Q: How can a nanobody grip a surface where acidic and basic side chains are mixed in with hydrophobic ones? That is the problem posed by this stretch of helix and strand on phosphoribosylaminoimidazolesuccinocarboxamide synthase.

The target sequence is: MVVKKAQPLAIECVVRGYLAGSGWKEYQKQGTVCGVSLPEGLENSSQLPDPIFTPATKAEEGHDENINFDEAVNIVGKNIAEQARELSIELYKRGRDHAAEKGIIIADTKFEFGIFEGELILIERC

The starting nanobody is: EVQLVESGGGLVQPGGSLRLSCAASGRTDSTLRMGWYRQAPGKGRELVAGISVFLGSTGYADSVKGRFTISRDNAKNTLYLQMNSLRPEDTAVYYCAFIDPSSRRLSWNHPDYWGQGTLVTVSS

Structure prediction before any mutation:
């Protein structure tokens, strides 16, 4: 039996609905998160006006680092980066809306994607 | 499980209009994307119009922009395609399709659920 595996993308696909963690620290320094301009006056744990795509590297040593969209394009290609951004936001919003029905807040979500037979897929996780 | 049933096809003159309907039943609350596809005789199936449910956006093939409008009625669980200014090259079997994230293939090229199709013929 041959088990086929997706080739994982070399970026982490993170969507943020709230300004926290590394996103908050980046906002404090420069008013942006992963190159996305945000309104003035946001505070730690503020809900964002719209969810944002905030990709990161997968570090071999040290920590993953937040990158902007153009850097994500350089790593995985424009077509794949655009699809991953759109799909990540779609999946985040779906999960947020489902959780909200149960009184649960999802501040952010990290998605794992890969390439299988030339197409982007969501990698199954434990 | 989702079941899709198209209706509204028929014979129409060039320049005419038709409205296609797709009645959905089953578990549709998780559907990520919905679309209309068409297949002309001797050709492959092509995406005509699509909705991204959670982005609230729509997209169209260049050949139908400005003439076709995709919409949905959540209360009736129905997807629509309004087709105006019809041309002979719009003649095809039209299919409704839904994309569900549980399949992991989250591509417009691989919808998870298809209807049976409805024939649209545009002829003098």

A: It has to accommodate the charges while covering the nonpolar parts. None of these nanobodies has been made or tested, so all structures and binding effects are predictions. Numbering is sequential along each chain, not by an antibody scheme. Each mutant is built on the running best and compared with it.

Q: Nanobody R104, in CDR3, makes a backbone-to-backbone hydrogen bond with target L122. Does R104→I leave binding unchanged?

A: No, predicted binding goes down sharply, and no reliable pose emerges. Isoleucine has the same backbone groups, so losing that bond is no obvious explanation. Its branched side chain may suit the loop poorly.

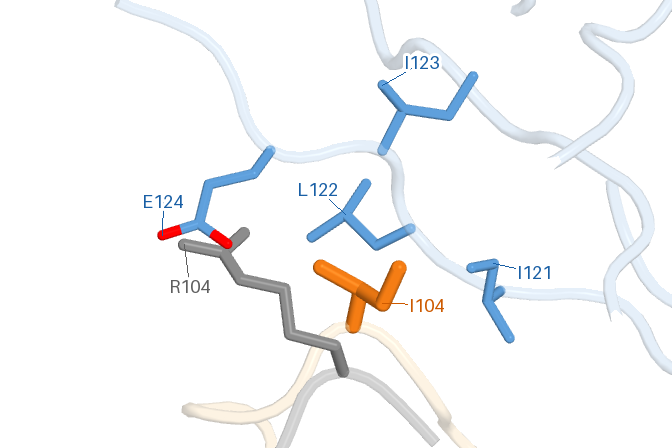
R104→I overlaid on the earlier pose near target L122 and I123, with the old side chain gray, the new one orange and target residues blue. Only one of the repeated predictions is pictured each time, with dashes for its possible hydrogen bonds; the text follows the consensus of the predictions, so the two can differ.

Q: Nanobody F54, in CDR2, rests against target K93 and R94. Does F54→E sacrifice binding strength?

A: Yes, much of the predicted strength is sacrificed, and the complex cannot be modelled with confidence. An acid seems a natural partner for two basic residues, but their long hydrocarbon stems may favor a ring.

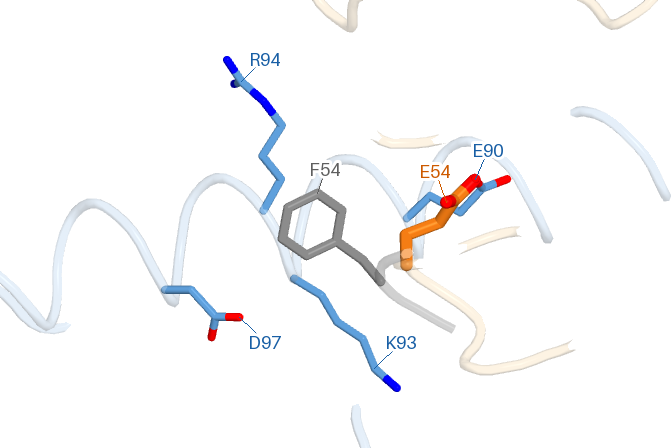
F54→E overlaid on the earlier pose, with target E90, K93, R94 and D97.

Q: At that same contact with target K93 and R94, how does F54→Y look for binding?

A: Promising: predicted binding improves, and this becomes the running best. Tyrosine lies against the same two residues. Its hydroxyl may suit the polar surroundings, though no new hydrogen bond appears to explain the gain.

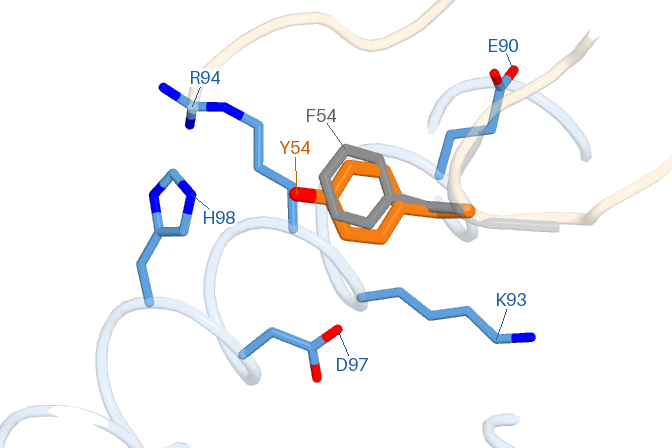
F54→Y beside target K93, R94, D97 and H98.

Q: With Y54 now covering target K93 and R94, is the Y54→K mutant expected to keep, gain or lose binding?

A: It is likely to lose a great deal, and its placement is uncertain. Lysine probably suffers both from lacking the ring and from bringing positive charge to two positive neighbors.

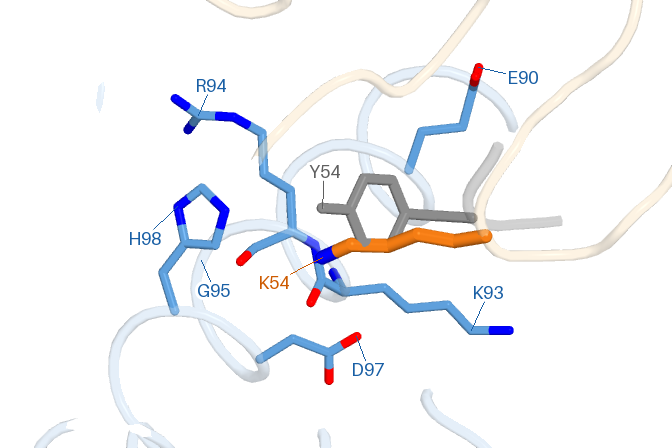
Y54→K overlaid on the earlier pose, with target K93, R94 and D97.

Q: Is Y54→N, a neutral replacement at the same K93 and R94 contact, harmful or helpful?

A: Very harmful, according to the prediction. Asparagine still touches target R94 but no longer K93, and nanobody L32 loses its own contact with R94. The small amide seems unable to cover what the ring covers.

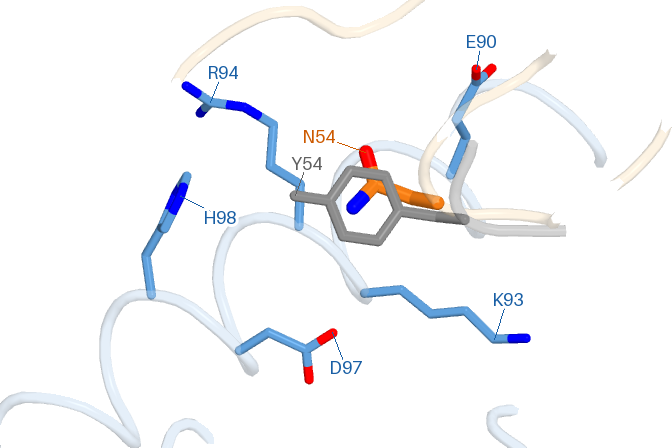
Y54→N beside target K93 and R94.

Q: Y54→L swaps the ring on target K93 and R94 for an aliphatic group. Is it worth synthesizing if my goal is tighter binding?

A: No, it is predicted to bind far worse, with no dependable pose. Hydrophobicity alone appears insufficient, which points to the value of a broad, flat aromatic face.

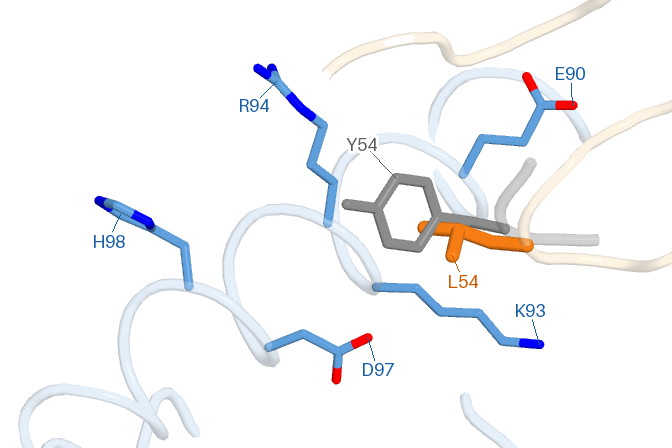
Y54→L among target E90, K93, R94 and D97.

Q: Nanobody H110, in CDR3, hydrogen-bonds to target E119. Does H110→F leave binding unchanged?

A: Yes, predicted binding is about the same, and the running best keeps histidine. Phenylalanine leans on E119 without the hydrogen bond, so either that bond matters little or the packing compensates.

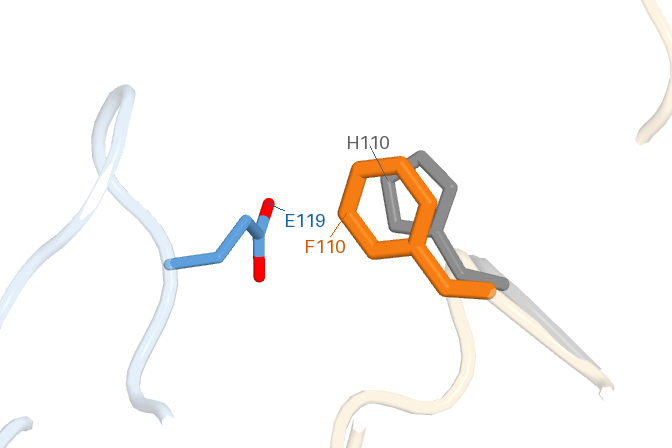
H110→F next to target E119.

Q: Nanobody L106, also in CDR3, nestles against target L87, L91 and L122. Does L106→P sacrifice binding strength?

A: Yes, predicted strength falls steeply, and no convincing complex forms. Proline probably cannot reach as far into this cluster of leucines, and it may also distort the loop.

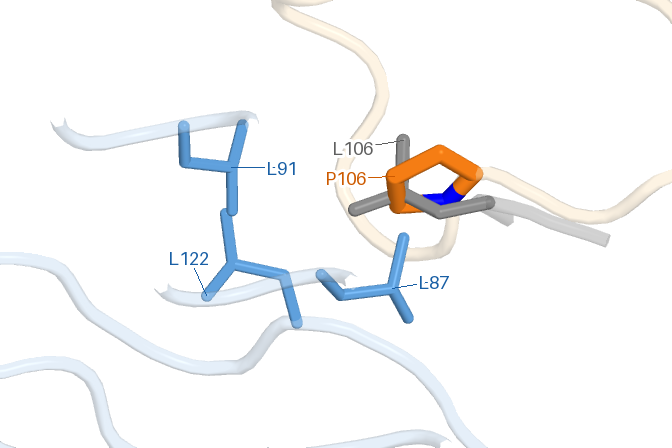
L106→P overlaid on the earlier pose, with target L87, L91 and L122.

Q: Nanobody L32, in CDR1, contacts target E90, L91 and R94. How does L32→G look for binding?

A: Poor; predicted binding deteriorates badly, leaving the pose in doubt. Removing the side chain presumably uncovers L91 and the stems of its charged neighbors, while making the loop more flexible.

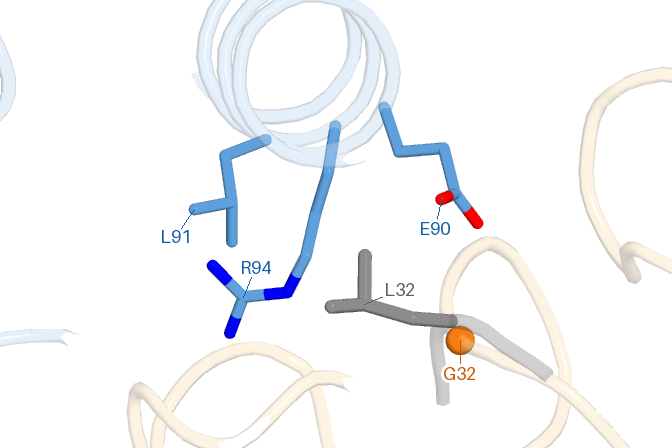
L32→G overlaid on the earlier pose, with target E90, L91 and R94.

Q: Returning to the tyrosine against target K93 and R94, should I expect the Y54→P mutant to keep, gain or lose binding?

A: Expect a large loss, with no trustworthy placement. Proline's small, puckered ring is probably no substitute for an aromatic one, and it constrains the backbone too.

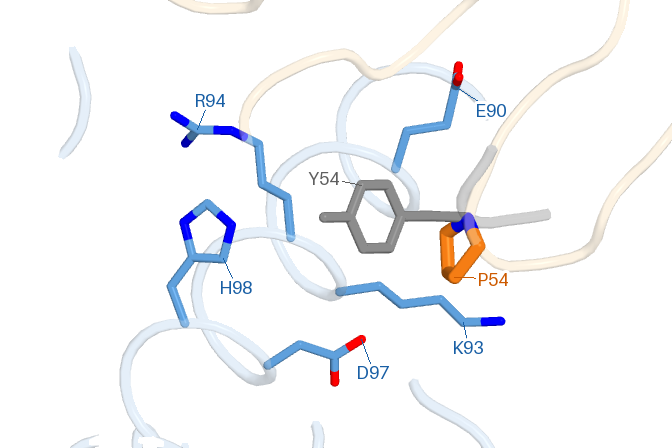
Y54→P overlaid on the earlier pose, with target K93, R94 and D97.

Q: Nanobody R105, in CDR3, forms a salt bridge with target E117. Is R105→G harmful or helpful?

A: Severely harmful, the prediction suggests, and the binding arrangement becomes uncertain. Glycine removes the charge and the whole side chain while loosening the backbone, so this mutant cannot tell us which matters.

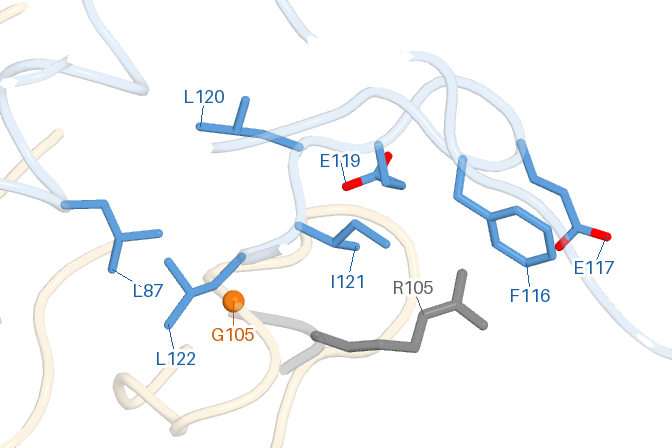
R105→G near target F116, E117 and E119.

Q: Nanobody S30, in CDR1, hydrogen-bonds through its backbone to target R94. Is S30→G worth synthesizing for tighter binding?

A: Yes, likely worth it: predicted binding improves, and the new running best carries G30 along with Y54. The backbone bond to R94 persists. Glycine may let the loop settle more comfortably, but the contacts themselves show no reason for the gain.

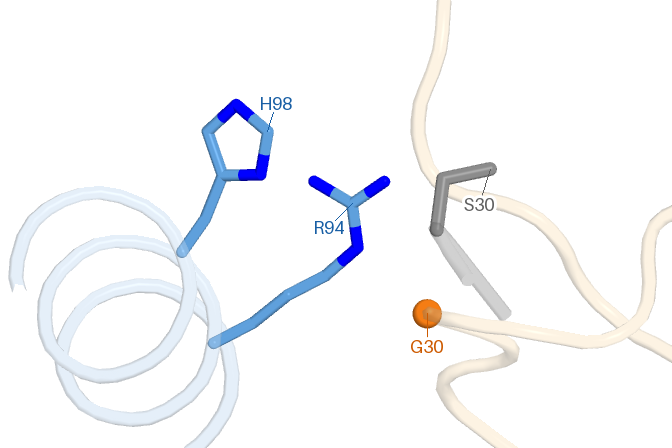
S30→G beside target R94 and H98.

Q: Nanobody S52, in CDR2, hydrogen-bonds to target E90. Does S52→K leave binding unchanged?

A: No, predicted binding goes up, and K52 joins the running best. Lysine gives up the E90 bond but lies along target E86 and forms a salt bridge with it. Its reach and charge plausibly suit this acidic part of the helix, enough for a gain even though nanobody S107 loses its hydrogen bond to target E119.

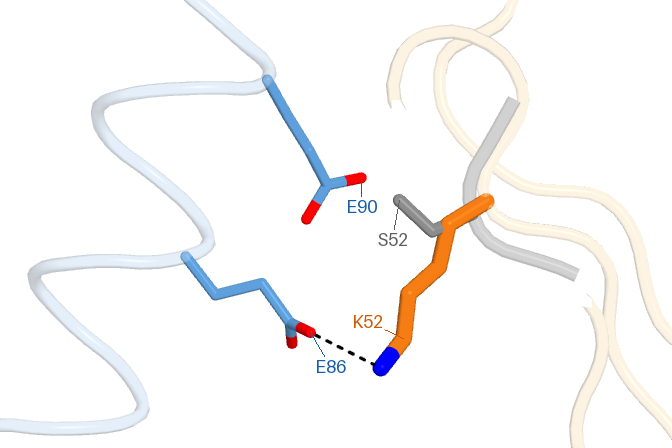
S52→K with target E86 and E90.

Q: In this running best, nanobody R105 touches target F116 and forms salt bridges with E117 and E119. Does R105→K sacrifice binding strength?

A: No, predicted strength is roughly preserved, and arginine stays. Lysine gives up those contacts and only grazes target I121, while a like-charge approach between nanobody D29 and target E101 disappears, perhaps offsetting the loss. The salt bridges thus seem dispensable, so glycine's failure may reflect flexibility or the absence of a long, positive side chain.

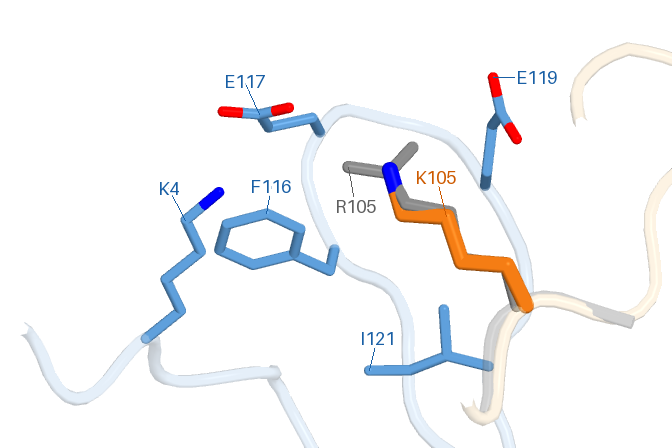
R105→K near target F116, E117, E119 and I121.

Q: Nanobody N109, in CDR3, hydrogen-bonds to target E119. How does N109→K look for binding?

A: Unremarkable, with predicted binding essentially unchanged, so asparagine stays. Lysine merely brushes E119. A positive charge near an acid apparently does not guarantee a useful salt bridge.

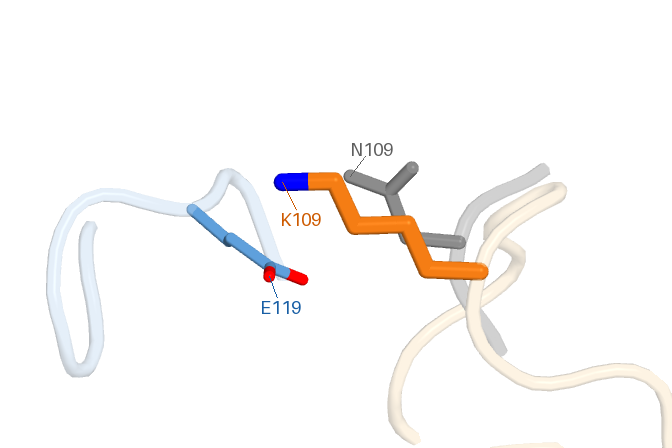
N109→K next to target E119.

Q: Which design comes out best overall?

A: The one combining F54→Y, S30→G and S52→K. It is predicted to bind far better than the starting nanobody, with a confidently modelled interface.

Its sequence is: EVQLVESGGGLVQPGGSLRLSCAASGRTDGTLRMGWYRQAPGKGRELVAGIKVYLGSTGYADSVKGRFTISRDNAKNTLYLQMNSLRPEDTAVYYCAFIDPSSRRLSWNHPDYWGQGTLVTVSS

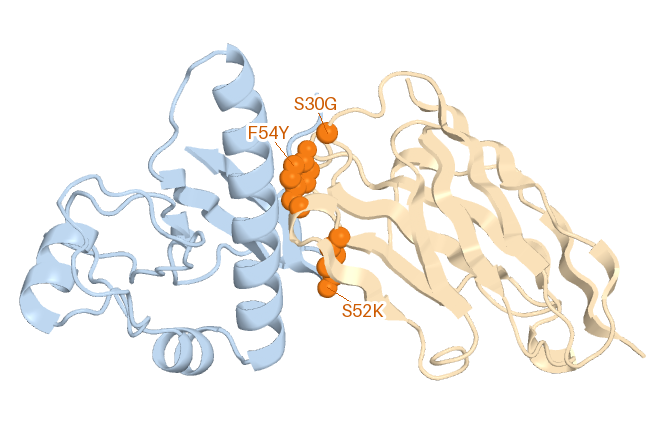
The final complex, with the target pale blue, the nanobody pale orange and the replacements at 30, 52 and 54 as orange spheres.

Q: What does this target want from a binder?

A: The predictions favor an aromatic ring at nanobody position 54, with tyrosine the best tried, covering target K93 and R94 and, in the final design, D97. They favor leucine at 32 and 106, against the patch around target L91. Lysine at 52 pairs with target E86, and glycine at 30 keeps the backbone bond to R94. Nanobody R33 also forms salt bridges with target E86 and E90, though no mutant probes its importance.

In CDR3, the predictions favor keeping R104, whose backbone pairs with target L122, and a long basic residue at 105. The individual hydrogen bonds from 109 and 110 to target E119 look more negotiable. The replacements to avoid, on these predictions, are nonaromatic residues at 54, glycine at 32 or 105, proline at 106 and isoleucine at 104.